# Minibinder variants against a death-on-curing family protein

The target is a death-on-curing family protein from Herpetosiphonaceae.

Target sequence: MKWHMHYLKREDMLDIHGYLVERFGGRLGLNSLDRLIGLVVSQTQTCFGEELYPDLPAKIAALSYTFIKNRPFRAGNTATALLVALRLAHINDQTIEDIEGLSHELAAAARSERSQEQLLQWFNDHLIPGSLTIQPR

Starting binder: MTIKEELFALSQENNVEGIKKIFSSLSDESQKLMDKIFKALKIVALESDDFSEEFKESMDENYPFIIAEVVYLE

The predicted pose of the binder on its target:
């Protein structure tokens, strides 16, 4: 039985951006609404009846890379990519192993030292089943 | 009210001590997770041009608010 995938909404991405800018500084807002809509749609986009990004690693790699390169927000696009990757994995019951390593991979992608395919390989190697929930003692 | 809702409300009130109290009441694994996420955000900020130099200099002082906001997003 195939897992039912859960997806991020435009509002989730806007909320992440707003929180990052409010507390961390930078310019609030969008460079391009069309780019943001494209990111949201890409999660379920099909081509000739097949999903363009068929599994979770492919979806996360595409989202994070595109945030970094297309920069839909005026600021915080790499940090948004980090939180978007963590959030998308979490709502699909996956944990990203080595969150510190992820930050280095995304920063390297921002410097054009990683391709989307290299990020895909990284996610294939570091996504594990199960999600962590914030818990009281 | 959930831990997420409580942290969000405290953040909106700029209640640093309330945030710290809730954070210290989380399980050890939850605290480790939040610390890892904060460290990752710091690395992104330092290794990219995402944030202002003022933010980079104040990151440790903003830790309580960062934790509250990140927890809310989950």
């Amino acid at each position: 039985m195939k897992w039912h995938m859960h997806y991020l909404k435009r509002e989730d991405m806007l909320d992440i951006h707003g929180y990052l800018v409010e507390r961390f500084g930078g310019r609030l807002g969008l460079n391009s609404l069309d780019r943001l809509i494209g990111l949201v749609v890409s999660q379920t986009q099909t081509c000739f009846g097949e999903e363009l990004y068929p599994d979770l690693p492919a979806k996360i790699a595409a989202l994070s890379y595109t945030f970094i390169k297309n920069r839909p927000f005026r600021a915080g696009n790499t940090a948004t990519a980090l939180l978007v990757a963590l959030r998308l994995a979490h709502i699909n019951d996956q944990t990203i192993e080595d969150i510190e390593g992820l930050s280095h991979e995304l920063a390297a992608a921002a410097r054009s030292e990683r391709s989307q395919e290299q990020l895909l390989q990284w996610f294939n190697d570091h996504l594990i089943p199960g999600s962590l929930t914030i818990q009281p003692r | 009210m959930t831990i997420k809702e409580e942290l969000f409300a405290l953040s909106q009130e700029n209640n640093v001590e309330g945030i710290k109290k809730i954070f210290s009441s989380l399980s050890d694994e939850s605290q480790k997770l939040m610390d890892k996420i904060f460290k990752a955000l710091k690395i992104v900020a330092l290794e990219s041009d995402d944030f202002s130099e003022e933010f980079k200099e104040s990151m440790d002082e903003n830790y309580p608010f960062i934790i509250a906001e990140v927890v809310y997003l989950e």

The structures and binding effects described here, however plausible, are computed predictions rather than measurements.

## Round 1

After p.Lys36Leu, p.Asp50Phe and p.Phe65Glu, predicted affinity is lower than that of the starting binder, which remains the template (the best design so far).

In a binder loop, Asp50 hydrogen-bonds to the backbone of target Asn77, Thr78 and Ala79. Phenylalanine's side chain cannot do this and lies against target Gly25, Gly26, Ala75 and Gly76. In binder helix 4, Glu65 replaces packing against target Arg23 with a salt bridge, while binder position 36 only grazes the target either way. The lost hydrogen bonds may contribute, but no mutation is tested alone.

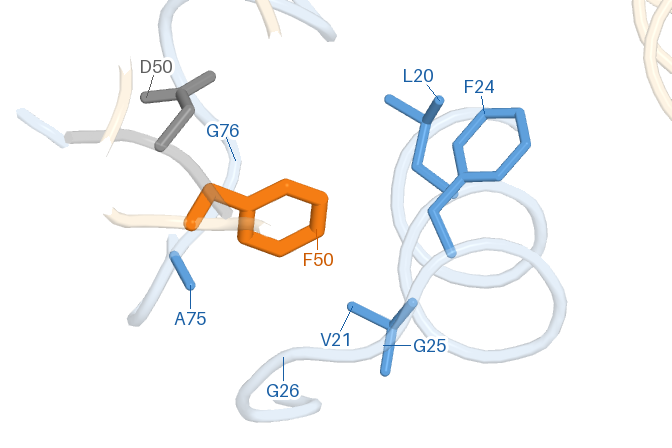
Binder p.Asp50Phe, with the old side chain gray, the new one orange, and target residues including Gly25, Gly26, Ala75 and Gly76 blue. These views use one predicted model apiece and draw its polar contacts as dashes; the text counts only contacts that most of the models share.

## Round 2

The p.Ile43Asn, p.Asp50His mutant looks like a wash in predicted binding, and the template stays.

In binder helix 3, Asn43 trades isoleucine's packing against target Glu100, Ser103 and His104 for a hydrogen bond to Ser103. Binder His50 makes no lasting contact, but its neighbors Ser48 and Asp49 settle against target Thr78 and Gly76, respectively. The loop may therefore be able to compensate for losing Asp50 in this template.

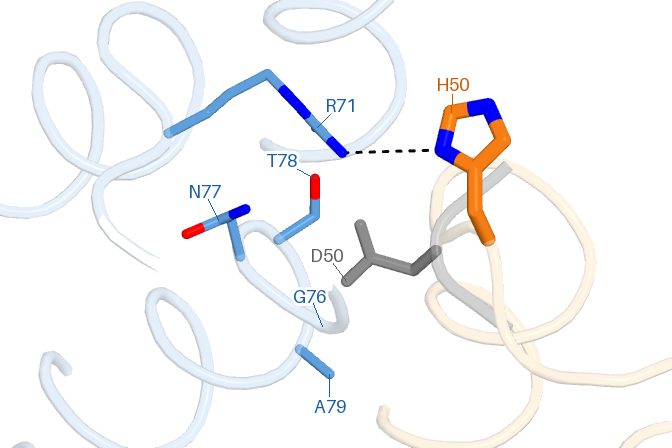
Binder p.Asp50His with target Arg71, Gly76, Asn77, Thr78 and Ala79.

## Round 3

The predicted binding outcome for p.Asp28Gln with p.Ile37Trp, compared with the template, is a loss. Neither is kept.

Both sit in binder helix 3. Neutral Gln28 gives up aspartate's salt bridge to target Arg137. Binder Ile37 rests on target Leu86, whereas the larger tryptophan reaches target Ile99 and Ile134. Either the missing charge pair or the added bulk could be responsible.

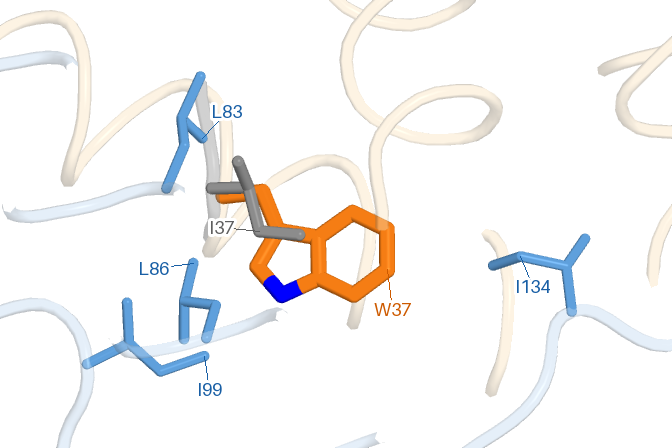
Binder p.Ile37Trp with target Leu83, Leu86, Ile99 and Ile134.

## Round 4

The p.Phe55Lys, p.Phe65Leu variant is built from the template. It is predicted to be the far stronger binder and becomes the new template.

Both mutations remove aromatic rings from binder helix 4. Lys55 keeps the contact with target Phe24 and adds target Gly25; lysine's long hydrocarbon stem can cover a ring while its charge stays in water. Binder Leu65 lies against target Arg23, as phenylalanine does. Binder Ile66 and Val70 gain packing, while Glu47 and Asp50 lose hydrogen bonds. The helix may seat better, but these modest changes hardly explain so large a gain.

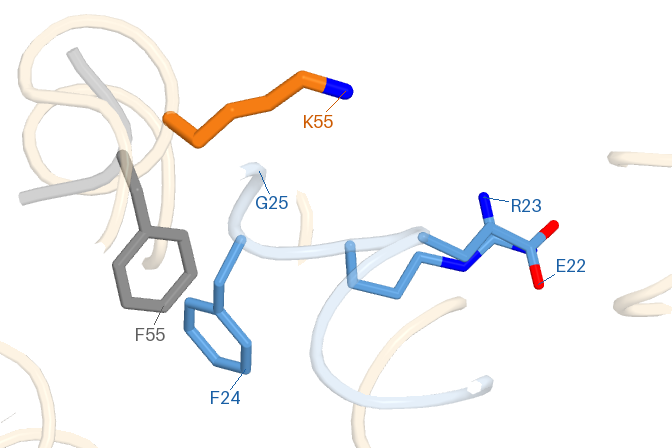
Binder p.Phe55Lys with target Glu22, Arg23, Phe24 and Gly25.

## Round 5

With p.Asn14Glu, p.Ala45Ile and p.Glu47Asp in place, the design is expected to bind better. All three enter the template.

In binder helix 3, Ala45 scarcely reaches target Phe24, whereas isoleucine packs against it. The shorter binder Asp47 preserves contact with target Ala107 and the salt bridge to target Arg111. Binder loop residue 14 loses its hydrogen bond to target Arg23. Better hydrophobic coverage of Phe24 is a plausible explanation, though its share cannot be separated from the other changes.

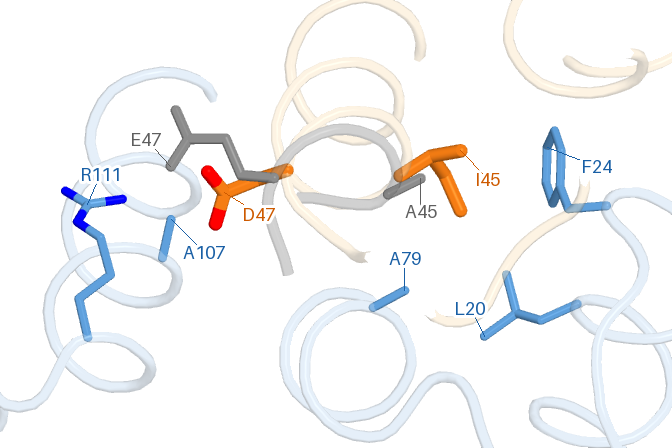
Binder p.Glu47Asp and p.Ala45Ile with target Phe24, Ala107 and Arg111.

## Round 6

Swapped into the template, p.Ile43Thr and p.Asp47Glu leave predicted binding about the same. Neither is carried forward.

Binder Thr43 still touches target Ser103 but lacks isoleucine's contacts with target Glu100 and His104. Binder Glu47 retains the salt bridge to target Arg111 while leaving target Ala107. Either acidic side chain appears able to serve this arginine.

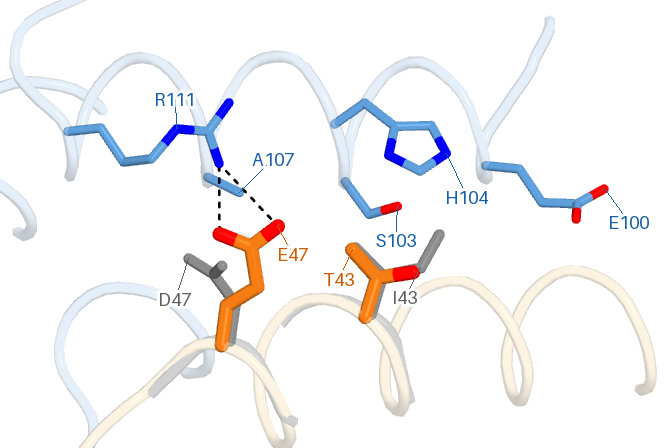
Binder p.Ile43Thr and p.Asp47Glu with target Ser103, His104, Ala107 and Arg111.

## Round 7

After p.Ile3Glu, p.Asp50Phe and p.Leu73Phe, computed affinity is much lower. The template is unchanged.

In the current template, binder Asp50 forms a salt bridge with target Arg71 and a hydrogen bond to the backbone of target Gly76. Phenylalanine offers only packing, against target Arg71 and Ala75. In binder helix 1, Glu3 largely loses isoleucine's contact with target Pro136. Binder Phe73 spreads across target Asp15, Ile16 and Tyr19 but drops a backbone hydrogen bond to target Arg87. The added aromatic surface apparently fails to repay these losses.

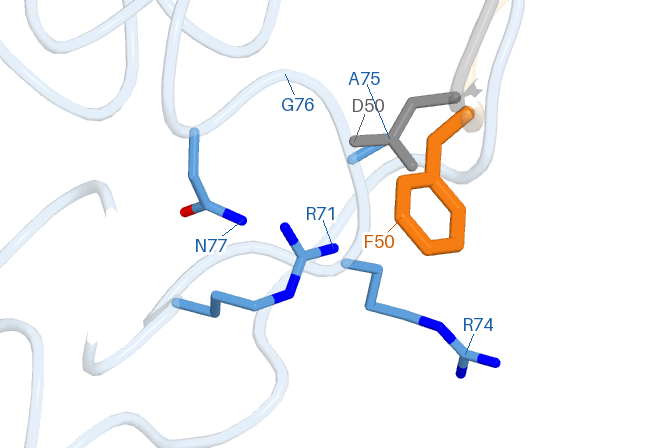
Binder p.Asp50Phe with target Arg71, Ala75 and Gly76.

## Round 8

The p.Asp50Asn, p.Val70Tyr, p.Leu73Gln mutant looks like a large step backward in predicted binding and is set aside.

Binder Asn50 hydrogen-bonds to the backbone of target Arg74 but has no charge to pair with target Arg71. In binder helix 4, Tyr70 exchanges valine's contact with target Tyr19 for target Leu83 and Arg87, and Gln73 adds a hydrogen bond to that tyrosine. Together with round 7, this suggests that the charge at binder position 50 matters in this template, although both variants carry other mutations.

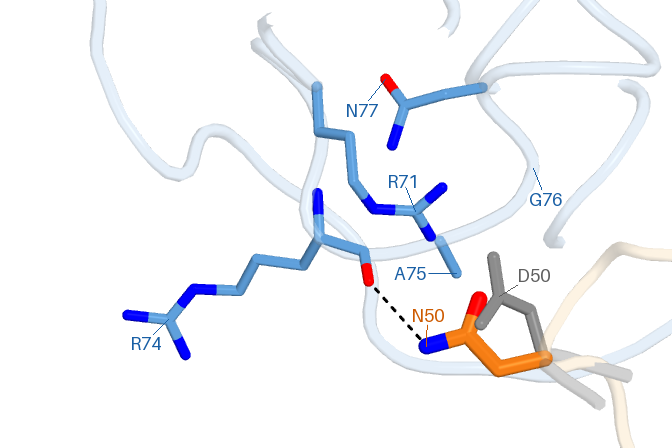
Binder p.Asp50Asn with target Arg71, Arg74, Ala75 and Gly76.

## Round 9

The modelled binding outcome for p.Glu29Arg with p.Val44Thr is a wash against the template, which is retained.

Binder Val44 contacts target Thr78, Ala79, Leu82 and Ser103. Threonine, similarly branched but polar, keeps Ala79 and Leu82, so its shape may be enough. Earlier in binder helix 3, Glu29 has no stable partner, and arginine merely brushes target Gln135.

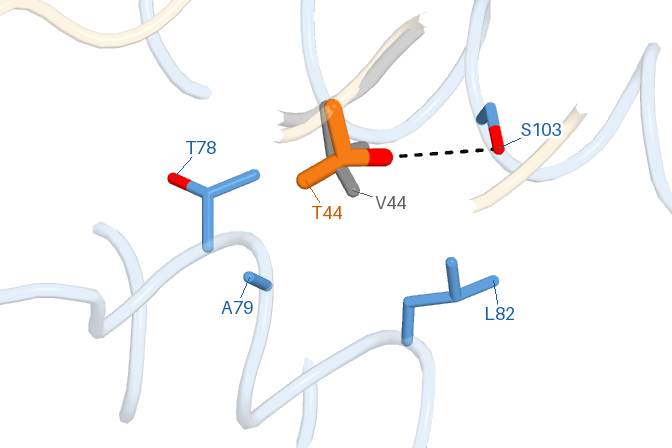
Binder p.Val44Thr with target Thr78, Ala79, Leu82 and Ser103.

## Round 10

The p.Ile43Phe, p.Leu65Arg, p.Glu69Gln variant is built from the template. It is the weaker binder in the prediction and is dropped.

Binder Arg65 puts a positive charge beside target Arg23, which leucine now only skims. Binder Gln69 also reduces glutamate's salt bridge with that arginine to a hydrogen bond. Binder Phe43 keeps target Ser103 and His104 but trades target Glu100 for Ala107. Poorer charge matching around Arg23 is a reasonable inference, though the new ring may contribute.

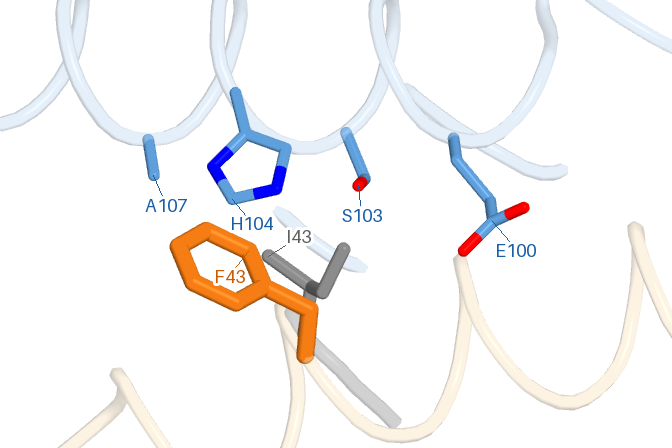
Binder p.Ile43Phe with target Glu100, Ser103, His104 and Ala107.

## Round 11

With p.Ser25Tyr, p.Ala40Tyr and p.Val70Ala in place, the design is expected to bind much worse. The template stands.

Ala40 in binder helix 3 sits against target Ile99. Tyrosine adds target Glu100, but neighboring binder Leu41 loses target Leu82, hinting that the ring disturbs the helix's fit. Binder Ala70 nearly loses valine's contact with target Tyr19, and binder Glu69 no longer hydrogen-bonds to that residue. Binder Tyr25 preserves serine's backbone pairing with target Arg137.

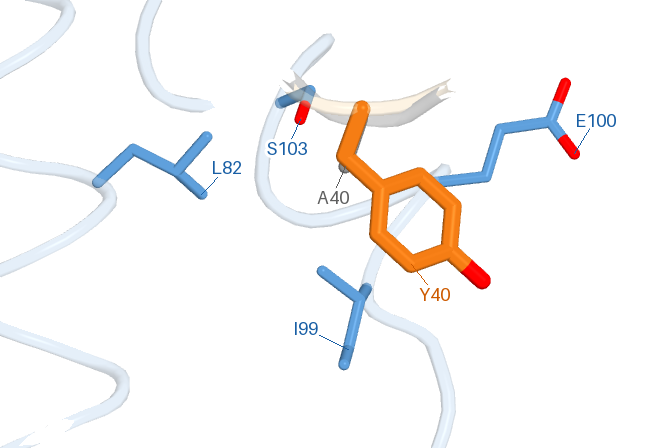
Binder p.Ala40Tyr with target Leu82, Ile99, Glu100 and Ser103.

## Round 12

Swapped into the template, p.Ser30Val, p.Ala40Ile and p.Phe51His severely impair predicted binding. None is kept.

The complex cannot be modelled reliably, so the new contacts are unknown. In the template, binder Ser30 hydrogen-bonds to the backbone of target Gln135, binder Ala40 meets target Ile99, and binder loop residue Phe51 nestles among target Leu20, Phe24, Gly76 and Ala79. Removing a hydroxyl, enlarging a small side chain and making a hydrophobic ring polar could each hurt.

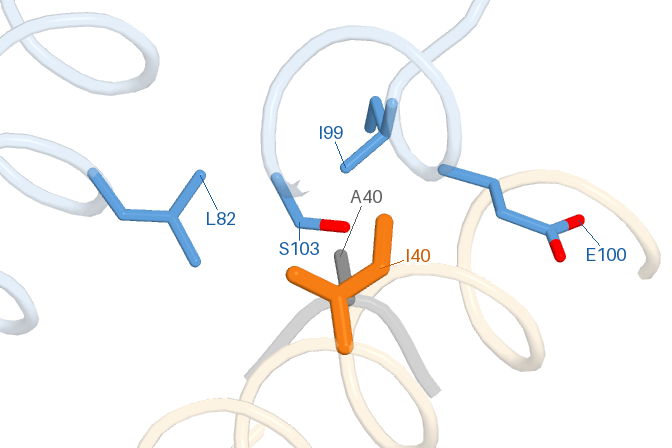
Binder p.Ala40Ile with target Leu82, Ile99, Glu100 and Ser103.

## Round 13

After p.Leu26Asp, p.Ile45Trp and p.Phe51Gln, predicted affinity is far lower, so the template stays.

Binder Gln51 abandons phenylalanine's hydrophobic patch, while binder Trp45 extends beyond target Phe24 to Gly25, Gly76 and Ala79. Binder loop residue Asp26 loses leucine's packing against target Ile134. The binder shifts, and its Ser24, Ser25 and Ser27 lose their backbone hydrogen bonds to the target's C-terminal tail. Tryptophan's wider reach apparently cannot offset disruption at both sites.

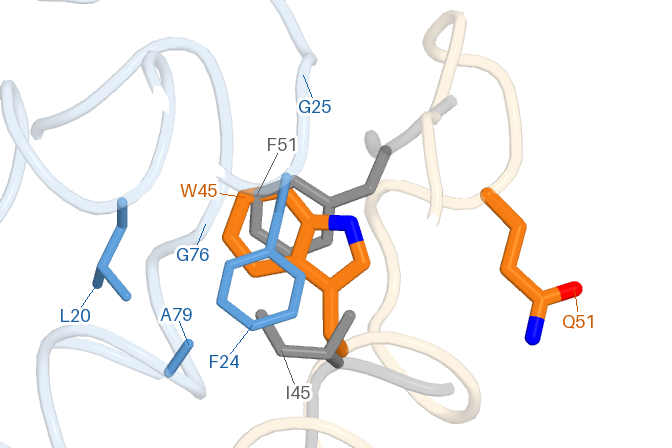
Binder p.Ile45Trp and p.Phe51Gln with target Leu20, Phe24, Gly76 and Ala79.

## Round 14

The p.Ala40Val, p.Leu65Gln, p.Glu74Phe mutant looks like a step backward in computed binding and is not adopted.

Binder Val40 touches target Leu82, Ile99, Glu100 and Ser103 but lacks alanine's backbone hydrogen bond to Ser103, and binder Ile43 and Asp47 lose some packing. At the binder's end, Phe74 turns glutamate's glancing contacts into packing against target Leu86, Arg87 and Leu132. Binder position 65 stays marginal. Even valine may crowd helix 3, though the contacts do not settle the cause.

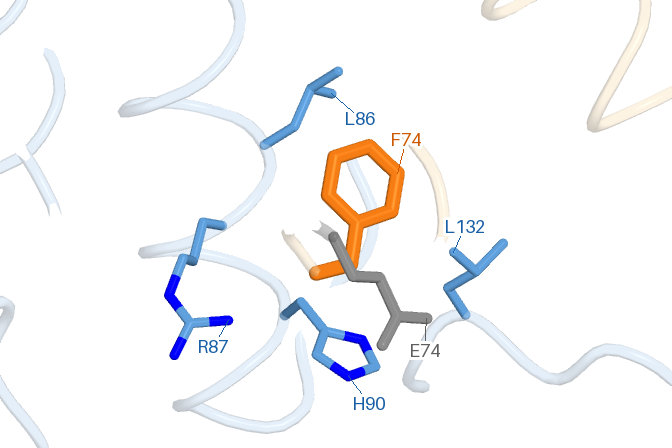
Binder p.Glu74Phe with target Leu86, Arg87, His90 and Leu132.

## Round 15

The predicted binding outcome for p.Ala40Lys, p.Ile45Val and p.Phe51Leu is a large loss relative to the template, which remains in place.

Binder Lys40 reaches past target Ile99 to Leu82, Leu102 and the backbone of Ile96, bringing a charge into hydrophobic surroundings. Binder Val45 still meets target Phe24, but binder Leu51 loses target Leu20 and Ala79. The binder also moves on the target, perhaps because position 40 is overfilled and position 51 underfilled.

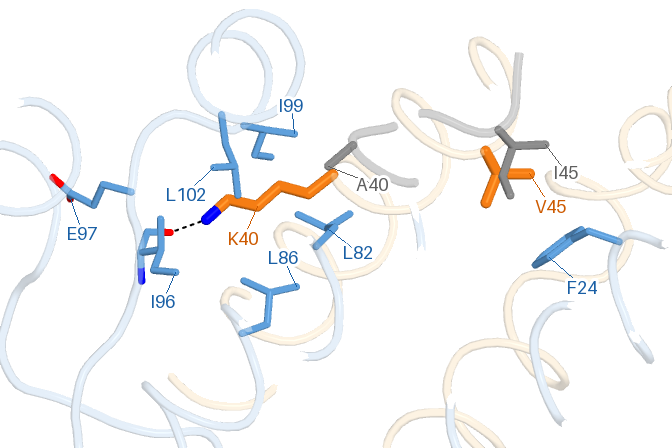
Binder p.Ala40Lys and p.Ile45Val with target Phe24, Leu82, Ile96, Ile99 and Leu102.

## Round 16

The p.Gly18Glu, p.Ile43Thr variant is built from the template. Its predicted binding is neither clearly stronger nor weaker, and the template is kept.

Position 18, in binder helix 2, has no persistent target contact with either residue. Binder Thr43 again keeps only target Ser103, while binder Ala40 gains target Leu82 and loses its hydrogen bond to Ser103. As in round 6, isoleucine's broader packing seems dispensable.

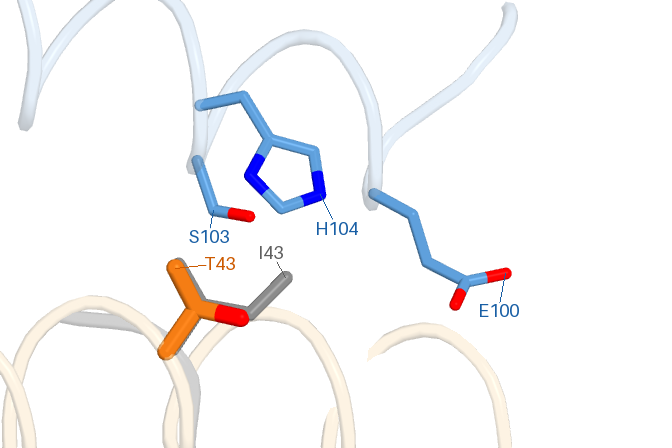
Binder p.Ile43Thr with target Glu100, Ser103 and His104.

## Final design

The best design is the round 5 template, carrying p.Asn14Glu, p.Ala45Ile, p.Glu47Asp, p.Phe55Lys and p.Phe65Leu. It is predicted to bind far better than the starting binder, and its interface is modelled with confidence.

Final binder: MTIKEELFALSQEENVEGIKKIFSSLSDESQKLMDKIFKALKIVILDSDDFSEEKKESMDENYPLIIAEVVYLE

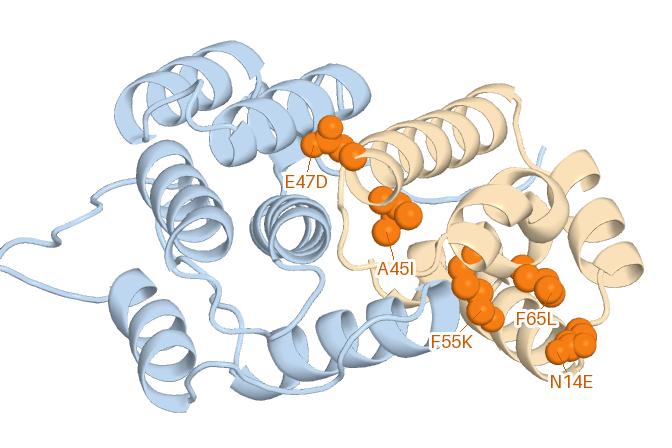
The whole final complex, with the target pale blue, the binder pale orange and side chains that differ from the start as orange spheres.

## What this target wants from a binder

Every round combines mutations, so preferences at single positions are inferences.

The predictions favor hydrophobic coverage of target Phe24, supplied by binder Leu41, Ile45, Phe51, Met59 and Ile66, with Lys55 alongside. Lys55 and Leu65 together are strongly preferred over two phenylalanines. Along binder helix 3, the models favor alanine at 40 and accept a small branched residue at 44, while position 43 tolerates smaller polar side chains.

They also favor acidic partners for the target's arginines: binder Asp28 for Arg137, Asp47 or Glu47 for Arg111, Asp50 for Arg71, and Glu69 for Arg23. Binder Val70 and Leu73 cover target Tyr19. The target's tail is held by backbone hydrogen bonds from binder Ser24, Ser25 and Ser27, and by nonpolar packing from binder Ile3, Leu26, Leu33, Met34 and Val71.

The predictions disfavor enlarging binder Ala40, replacing binder Phe51 with a smaller or polar residue, removing the charge of binder Asp50 once it pairs with target Arg71, and placing an arginine beside target Arg23. Extra contacts from a bulkier side chain are not, by themselves, a sign of better predicted binding.